Client: This site poses a mixed chemical problem. Greasy side chains and positively charged arginines sit almost shoulder to shoulder, with a few acids nearby, so a binder must satisfy oil and charge within one small patch. The target is thioredoxin from a Dehalococcoidia bacterium, and the binder is a nanobody.
Target sequence: MEQGFQERSQASESVTYDLTLPEGQAAGGVTRVLTRNGKKLEVKVPDEIRSGQTLRLRNALKLTDGRDGDILVRVRIGDGSEGAVEAVTDSTFEAQVLKAPLPVLVDFWAPWCGPCRTLSPVVERLATVYGARVRFCKLNVDENPLASRKYQVMSVPTILLFKHGQIAGMSVGAVSEGELRTRIESVLSGK
Starting nanobody: QVQLQESGGGLVQPGGSLRLSCTASESIFRRKAMGWYRQISGKERELVARINSGSGSTDYSDSVKGRFTITRDNTKNTVYLQMNSLKRGDTAVYYCNADLGGGTYDIDIWGQGTQVTVSS

A model of the two together, with the target as the first chain:
């Protein structure tokens, strides 16, 4: 992780990096150096940037055919622990989920569950996007049977969204990122 | 206050309407332009609508002309995207965008995105 940059993806005309900045670094703007293919590029991060925002540096990428492409930088503020998916257990469920000051997304999963492995990276990506507004948790149903029984979780993966200690949304099965975003947005808007 | 906070997404039937909102800090809102991009699953982000901060002039992609309207409210530092006559092909993550202008490179920023799903 050079200067806080980590390459995440490359499309035909763009490349995407995650940039992690310590809390407070962006207050007056900060410049970080991205090294790509032996060349250094100064990335001037605007002041007041927030965690989860994406900068686009237009025409900053030289493509192999000589055309110009874009560099995208997804900014994360903090040590990287914000927006992590937290493990929750039957003993911690009340404090971590029911009494949380934010809405909580709980991913009910099991180690034997193939579709859970498909959903897990989606939930992790959404935690980095929504982590300031939604707490993301996961619960192993084999080790924590009380919560799954209480909320009648009959299959995995199952996503429950809680708001003010009550279920506000539900998704069963390995759904797309777009479908899960729609459910999260509905809970945040109060619809 | 979050810089570039989108809201208003959700599930809607074909033919329906939604209004997206994006609130920005004053310093960002007053830059070159504000707008909306969208990312349809499996595709690159594409411009939907843009409104210049100074002139108020607007620009729309061909696929949304006549159906979508971008407006701005300077007293609330908010841009809106009114989406009418929604089609299944409008299903996407919609990103608020702020064009900051630039020196060596033109710089813009996007918010975290809000999902719009058009399905019966």
């Amino acid at each position: 992780m050079e200067q806080g940059f980590q390459e995440r993806s490359q499309a035909s005309e763009s490349v995407t990096y995650d940039l992690t900045l310590p809390e407070g670094q962006a207050a007056g703007g900060v410049t970080r150096v991205l090294t790509r293919n032996g060349k250094k590029l100064e990335v001037k991060v605007p002041d007041e940037i927030r965690s989860g925002q994406t900068l686009r540096l237009r025409n900053a990428l030289k493509l192999t055919d000589g055309r110009d492409g874009d560099i995208l930088v997804r900014v994360r503020i903090g040590d990287g622990s914000e927006g992590a998916v937290e493990a929750v257990t039957d003993s911690t469920f009340e404090a971590q989920v029911l009494k949380a000051p934010l809405p909580v997304l709980v991913d009910f999963w099991a180690p034997w569950c193939g579709p859970c492995r498909t959903l897990s990276p989606v939930v992790e990506r959404l935690a980095t996007v929504y982590g300031a507004r939604v707490r993301f948790c996961k619960l192993n149903v084999d080790e924590n049977p009380l919560a799954s029984r209480k909320y009648q979780v009959m299959s995995v993966p199952t996503i429950l969204l809680f708001k003010h200690g009550q279920i506000a949304g539900m998704s069963v099965g390995a759904v797309s990122e777009g479908e899960l975003r729609t459910r999260i947005e509905s809970v945040l808007s109060g619809k | 206050q979050v810089q570039l906070q989108e809201s208003g997404g959700g599930l809607v039937q074909p033919g329906g309407s939604l209004r997206l909102s994006c609130t920005a800090s004053e310093s960002i809102f007053r830059r070159k332009a504000m707008g909306w991009y969208r990312q349809i699953s499996g595709k690159e982000r594409e411009l939907v609508a843009r409104i210049n901060s100074g002139s108020g002039s607007t620009d729309y992609s061909d696929s949304v002309k006549g159906r979508f309207t971008i407006t701005r409210d300077n007293t609330k530092n908010t841009v809106y995207l009114q989406m009418n006559s929604l089609k299944r092909g409008d299903t996407a993550v919609y990103y608020c965008n702020a064009d900051l202008g630039g020196g060596t490179y033109d710089i813009d920023i996007w918010g975290q995105g809000t999902q719009v799903t058009v399905s019966s």

Consultant: Everything I say here is computed, not measured: the structures and the verdicts on binding alike come from a model's view of the interface. Whether any of these designs binds in reality is unknown. Numbering simply runs along each chain, not by an antibody scheme.

In the starting model, the binder's third loop does much of the work. Its Asp99 and Asp108 form salt bridges with the target's arginines, while Leu100 and Ile109 rest on greasy target residues. The framework's Trp110 packs beside them.

Client: The first round joins three mutations: tyrosine 105 to asparagine, aspartate 106 to serine and aspartate 108 to asparagine. Tyr105 packs on the target's Leu41 and Ala60. Asp106 shares a backbone-to-backbone hydrogen bond with Arg58. Asp108 has a similar bond with Arg56, packs on it, and forms salt bridges with Arg56 and Arg58. Is the variant a gain or a loss for binding, in your view?

Consultant: Seemingly a loss, by the prediction, and the starting design stays the best design so far. The model no longer settles on a trustworthy pose, so no new contacts can be read. Asparagine 108 gives up a charge that two target arginines were pairing with, which may contribute, but the three mutations can't be separated.

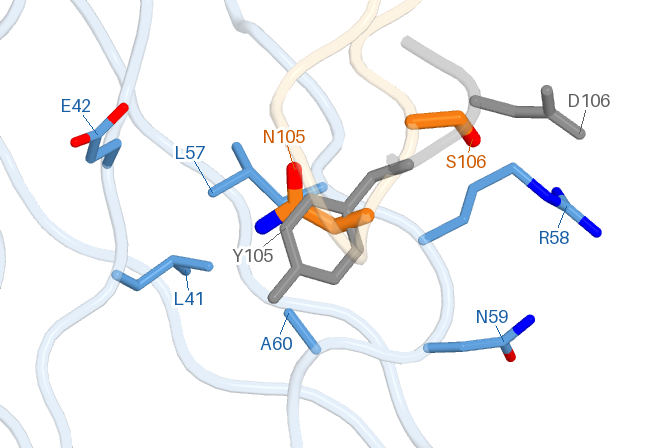
Tyrosine 105 to asparagine and aspartate 106 to serine, near target residues Leu41, Arg58, Asn59 and Ala60 (old side chains gray, new ones orange, target residues blue). These views use one predicted model apiece and draw its polar contacts as dashes; some don't hold up in repeat predictions, and the text doesn't count them.

Client: Now aspartate 106 to glycine alone, where Asp106 has that backbone bond with the target's Arg58. Were the binder to carry it, how would it fare against the best design so far?

Consultant: Likely on par, the model suggests, so Asp106 is kept. Gly106 makes the same backbone bond to Arg58. That bond doesn't depend on the aspartate side chain, which is probably why little changes. The binder's Arg50 also no longer sits close to Arg58, a like-charged neighbour.

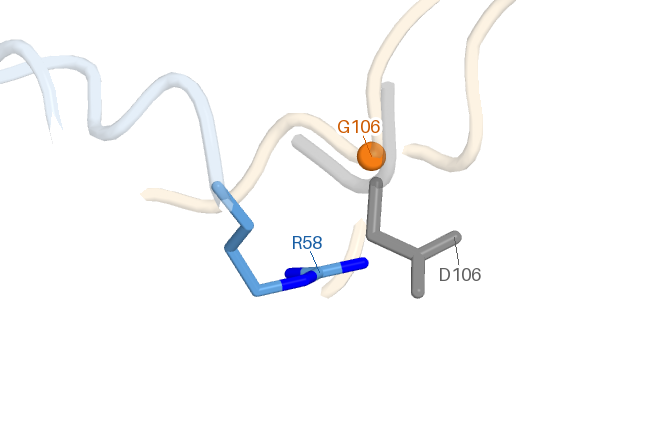
Aspartate 106 to glycine, beside the target's Arg58.

Client: Same position, other direction: aspartate 106 to methionine, with the same backbone bond at stake. Is it likely to gain or lose affinity?

Consultant: Likely to lose affinity, as predicted, and Asp106 stays. The modelled pose becomes unreliable, and the bond to Arg58 can't be confirmed. Losing the charge is a poor explanation, since glycine lost it too and held level. Methionine's long, greasy side chain is the likelier problem.

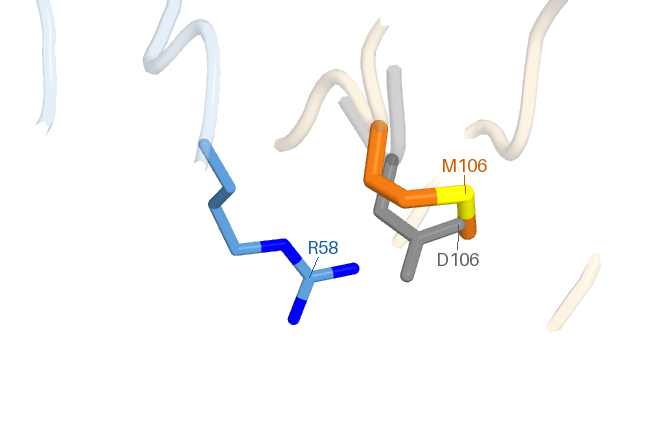
Aspartate 106 to methionine, beside the target's Arg58.

Client: Next, three together: leucine 100 to histidine, tyrosine 105 to lysine and aspartate 108 to tyrosine. Leu100 packs on the target's Pro46, Tyr105 on Leu41 and Ala60, and Asp108 holds Arg56 and Arg58 as before. Is complex formation favoured or disfavoured?

Consultant: Disfavoured, on the model's reckoning; none of the three is carried forward. Again there is no dependable placement to read contacts from. Tyrosine 108 removes the negative charge facing the two arginines, a plausible cause, though histidine 100 or lysine 105 could share the blame.

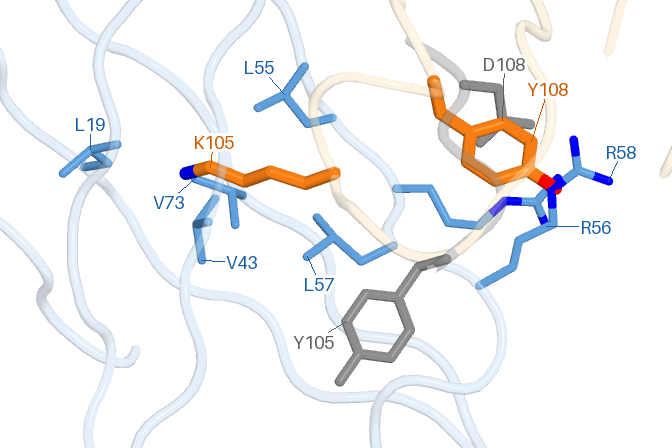
Aspartate 108 to tyrosine and tyrosine 105 to lysine, laid onto the earlier design's pose, near target residues Leu55, Arg56, Leu57 and Arg58.

Client: This round combines threonine 104 to tyrosine, tyrosine 105 to lysine and aspartate 106 to glycine. Thr104 has no steady target contact; Tyr105 packs on Leu41 and Ala60; Asp106 has its backbone bond with Arg58. My colleague thinks this variant binds more poorly than the best design so far. Is that true?

Consultant: No, it is predicted to bind much more strongly, and all three mutations are carried forward. Tyr104 packs on the target's Asn59, bonds to it through its backbone, and hydrogen-bonds to Asp68. The Lys105 side chain bonds to the backbone of Asn59, and Gly106 keeps its bond to Arg58. Gly101 and Gly103 add backbone bonds to Arg58, though Leu100 loses its packing on Pro46.

Glycine 106 alone was level earlier, so the gain probably needs Tyr104, Lys105 or the combination. Both can offer polar contacts to this edge of the target.

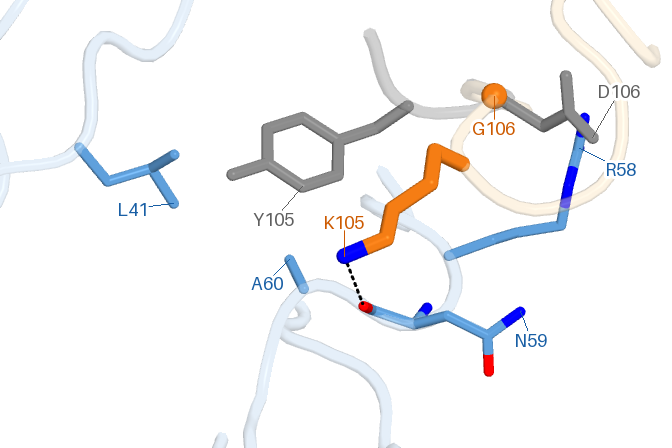
Tyrosine 105 to lysine and aspartate 106 to glycine, near target residues Leu41, Arg58, Asn59 and Ala60.

Client: With that as the best design so far, take glycine 106 to alanine. Gly106 has the backbone bond with Arg58. A gain or a loss?

Consultant: Seemingly a large loss, in the model's terms, so Gly106 stays. The pose is no longer reliable. Alanine adds only a small side chain, so the rebuilt loop may have little room here. Aspartate was accepted in the starting loop, so this may apply only to the present one.

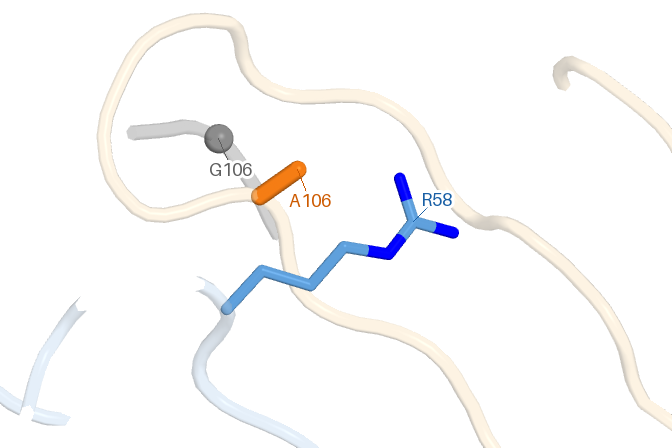
Glycine 106 to alanine, beside the target's Arg58.

Client: And glycine 103 to tryptophan? Gly103 gives a backbone hydrogen bond to the target's Arg58. How would the variant fare?

Consultant: Likely far worse than the best design so far, according to the prediction; Gly103 is retained. No convincing pose emerges. Tryptophan is the largest side chain replacing the smallest residue, so crowding is a reasonable suspicion.

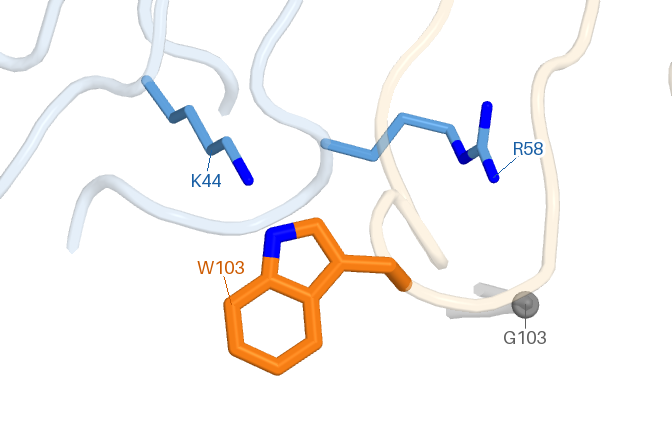
Glycine 103 to tryptophan, laid onto the earlier design's pose, near target residues Lys44 and Arg58.

Client: Three more at once: lysine 32 to proline, asparagine 52 to arginine and tyrosine 104 to lysine. Lys32 and Asn52 have no steady target contact, while Tyr104 packs on Asn59, bonds to it through its backbone, and reaches Asp68. Is affinity likely to rise or fall?

Consultant: Likely to gain affinity, the model predicts, and the trio becomes part of the best design so far. Lys104 keeps only the backbone bond to Asn59; Pro32 and Arg52 still touch nothing steadily. Elsewhere, the binder's Gln3, Gln5 and Arg45 gain side-chain bonds to the target's Gln53, Arg50 and Thr54. The contacts don't show which mutation helps, or why.

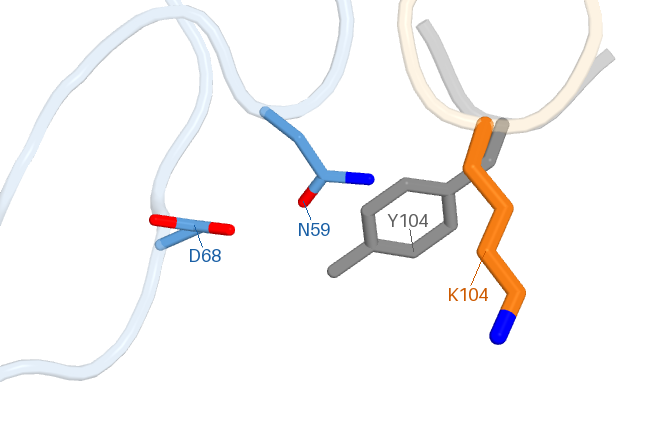
Tyrosine 104 to lysine, near target residues Asn59 and Asp68.

Client: Then proline 32 to lysine, lysine 104 to glutamate and glycine 106 to aspartate. Pro32 touches nothing steadily, Lys104 has its backbone bond to Asn59, and Gly106 has its own to Arg58. Is complex formation favoured?

Consultant: Strongly disfavoured, by the prediction, and all three are dropped. The model can't place the interface with confidence. Glutamate 104 reverses a charge in a region where Tyr104 once reached the target's Asp68, so repulsion between acids is possible. With three mutations together, that remains a guess.

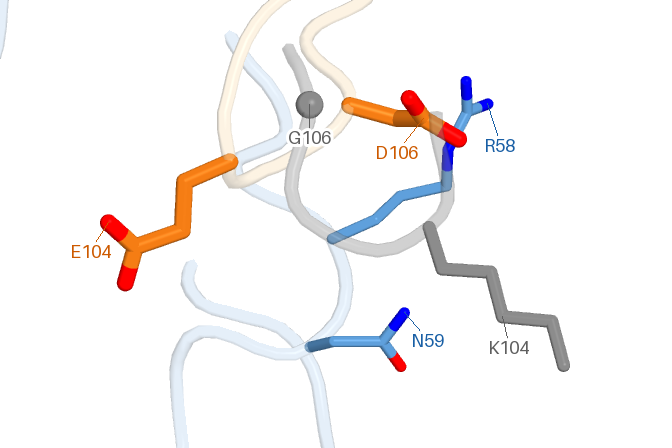
Glycine 106 to aspartate and lysine 104 to glutamate, near target residues Arg58 and Asn59.

Client: Now lysine 105 to tyrosine, isoleucine 107 to tyrosine and aspartate 108 to histidine. Lys105 bonds to the backbone of Asn59, packs on it, and forms a salt bridge with Asp68. Ile107 only grazes Leu55, Arg56 and Arg58. Asp108 pairs with both arginines. My colleague expects poorer binding than the best design so far. Is that right?

Consultant: Yes, your colleague's view matches the prediction, and the loss is large. The best design so far is unchanged, and the variant's contacts can't be trusted. Two charged partners of the target disappear together, Lys105 and Asp108, which may explain it, though tyrosine 107 is also in the mix.

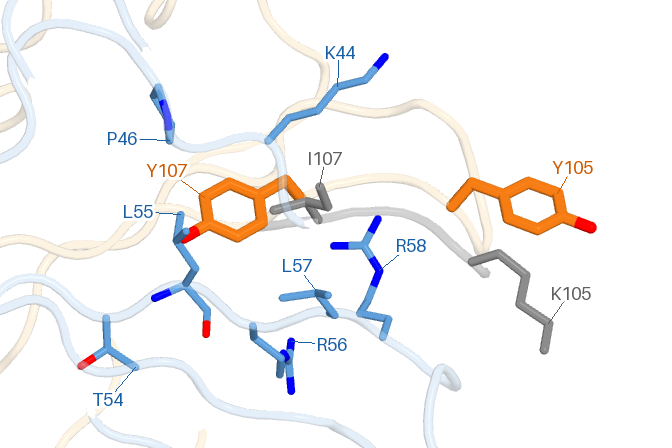
Isoleucine 107 to tyrosine and lysine 105 to tyrosine, laid onto the earlier design's pose, near target residues Lys44, Leu55, Leu57 and Arg58.

Client: A gentler swap: isoleucine 109 to leucine. Ile109 packs on the target's Leu55. A gain or a loss?

Consultant: Seemingly neither; the model calls it a wash, so Ile109 stays. Leu109 still packs on Leu55, as expected from two greasy side chains of similar size. Around it, Ile107 gains a backbone bond to Arg58, while Arg45, Lys105 and Trp110 each lose a polar contact.

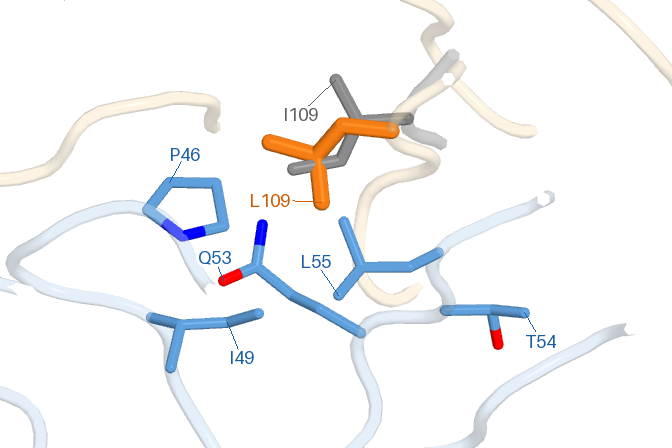
Isoleucine 109 to leucine, near target residues Pro46, Ile49, Thr54 and Leu55.

Client: Back to position 103, with glycine to leucine. Gly103 still has its backbone bond to Arg58. How would this compare with the best design so far?

Consultant: Likely far worse, the prediction says, and Gly103 stays. Yet Leu103 keeps the bond to Arg58, so that bond isn't enough. Lys105 loses its salt bridge with Asp68, and Arg45 its bond to Thr54. Leucine's bulk may disturb the surrounding loop, which would also fit the tryptophan result.

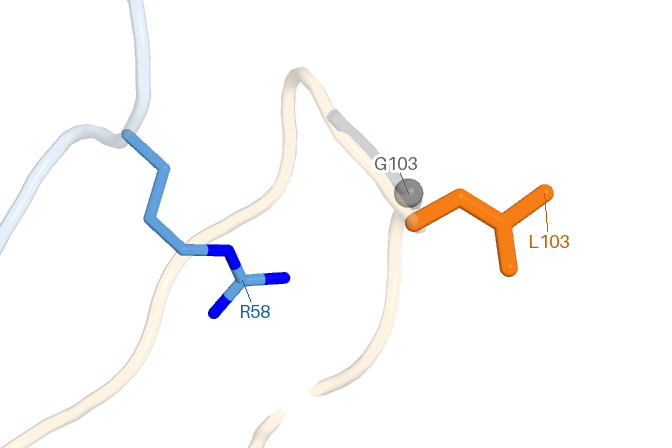
Glycine 103 to leucine, beside the target's Arg58.

Client: Consider lysine 105 to glutamate, aspartate 108 to tryptophan and isoleucine 109 to glutamate. Lys105 holds Asn59 and Asp68, Asp108 pairs with Arg56 and Arg58, and Ile109 packs on Leu55. Would affinity rise or fall?

Consultant: Likely to lose affinity, and heavily, in the model's estimate; nothing is carried forward. No firm pose remains. The chemistry runs backwards at each site: an acid near Asp68, no charge for the arginines, and a charge against Leu55. Any of these could be responsible.

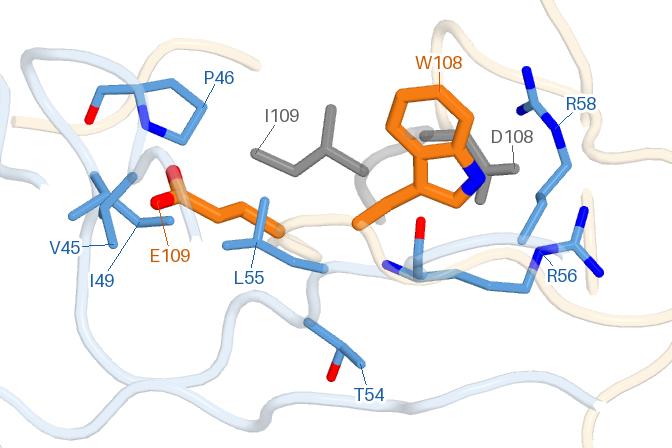
Aspartate 108 to tryptophan and isoleucine 109 to glutamate, laid onto the earlier design's pose, near target residues Pro46, Leu55, Arg56 and Arg58.

Client: What about glycine 101 to proline? Gly101 makes a backbone bond to the target's Arg58. Is the complex favoured or disfavoured?

Consultant: Disfavoured, and by a wide margin, as modelled; Gly101 is kept. The interface can't be placed reliably. Proline is bulkier and stiffer than glycine, so the loop probably can't take the same shape.

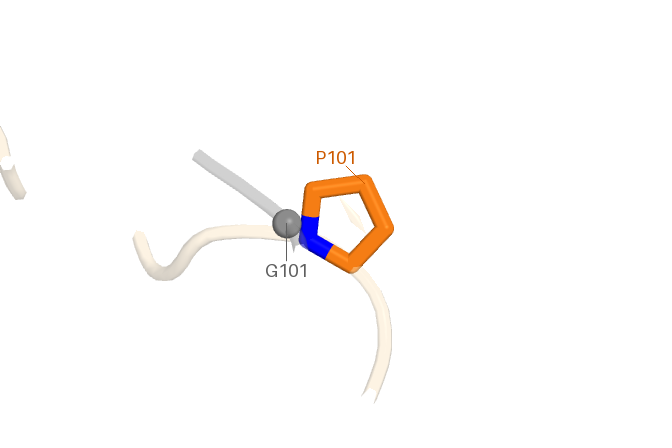
Glycine 101 to proline, laid onto the earlier design's pose, with no target residue close enough to be drawn.

Client: Next is isoleucine 107 to glutamine. Ile107 only brushes Leu55, Arg56 and Arg58. My colleague thinks this binds more poorly than the best design so far. Your opinion?

Consultant: No, the prediction is that it binds more strongly, so Gln107 is carried forward. Its side chain bonds to the backbone of the target's Lys44 and packs on Lys44 and Leu57, while its own backbone bonds to Arg58. Ile109 now also packs on Pro46 and Ile49. A polar side chain probably suits this spot because it can hydrogen-bond where isoleucine couldn't.

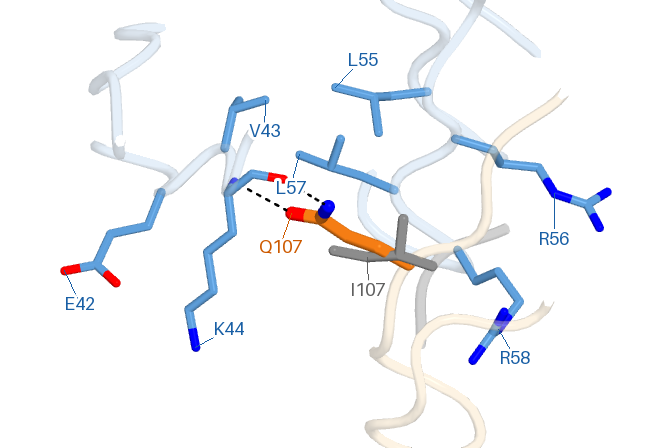
Isoleucine 107 to glutamine, near target residues Lys44, Leu55, Leu57 and Arg58.

Client: And isoleucine 109 to lysine, now that Ile109 packs on Pro46, Ile49 and Leu55? A gain or a loss?

Consultant: Seemingly a large loss, on the computed evidence, and Ile109 stays. The model finds no pose worth trusting. A positive charge is likely a poor match for three greasy neighbours, whereas leucine, also greasy, held level.

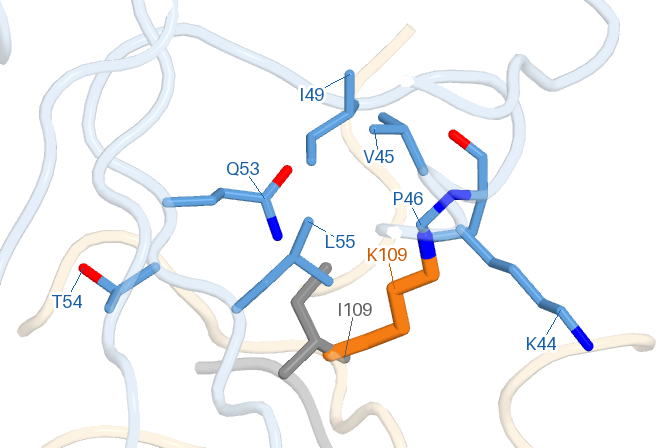
Isoleucine 109 to lysine, laid onto the earlier design's pose, near target residues Pro46, Ile49 and Leu55.

Client: So which design comes out on top overall?

Consultant: The one carrying glutamine 107. Relative to the start it has Pro32, Arg52, Lys104, Lys105, Gly106 and Gln107, and it is predicted to bind far better.
Best design overall: QVQLQESGGGLVQPGGSLRLSCTASESIFRRPAMGWYRQISGKERELVARIRSGSGSTDYSDSVKGRFTITRDNTKNTVYLQMNSLKRGDTAVYYCNADLGGGKKGQDIWGQGTQVTVSS

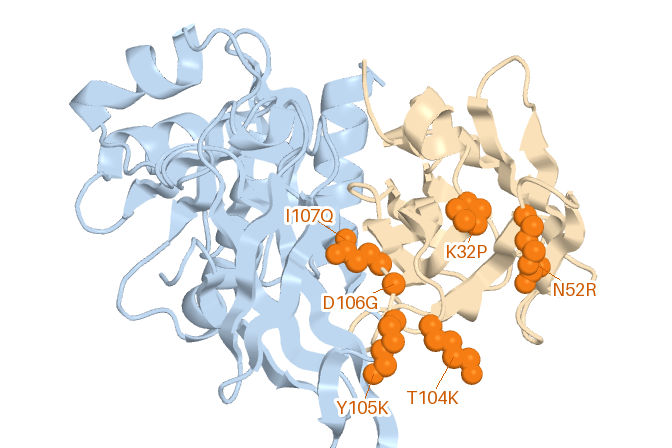
The whole final complex, with the target pale blue, the binder pale orange, and side chains that differ from the start shown as orange spheres.

Client: What, then, does this target want from a binder?

Consultant: The predictions favor a third loop that alternates charge, grease and very small residues. At 108, keep an acid to pair with the target's Arg56 and Arg58. Asparagine, tyrosine, histidine and tryptophan all appeared in losing variants, though always with other mutations. Asp99 also pairs with Arg58, but was never varied.

At 109, use a medium-sized greasy side chain against Pro46, Ile49 and Leu55. Isoleucine and leucine look equivalent; lysine fails alone, and glutamate failed in company. At 107, glutamine beats isoleucine by reaching Lys44 and Leu57.

Keep glycine at 101 and 103: proline fails at the first, tryptophan and leucine at the second. At 106, glycine suits the improved loop and even alanine hurts, although aspartate served equally well in the starting one.

Lysine at 105 can hold Asn59, but its benefit was never isolated, and it also appeared in a losing trio. Lysine at 104 is less certain still, having arrived with two other mutations. Above all, avoid bulk at the glycines, charge against the greasy patch, and the loss of the acid that faces the arginines.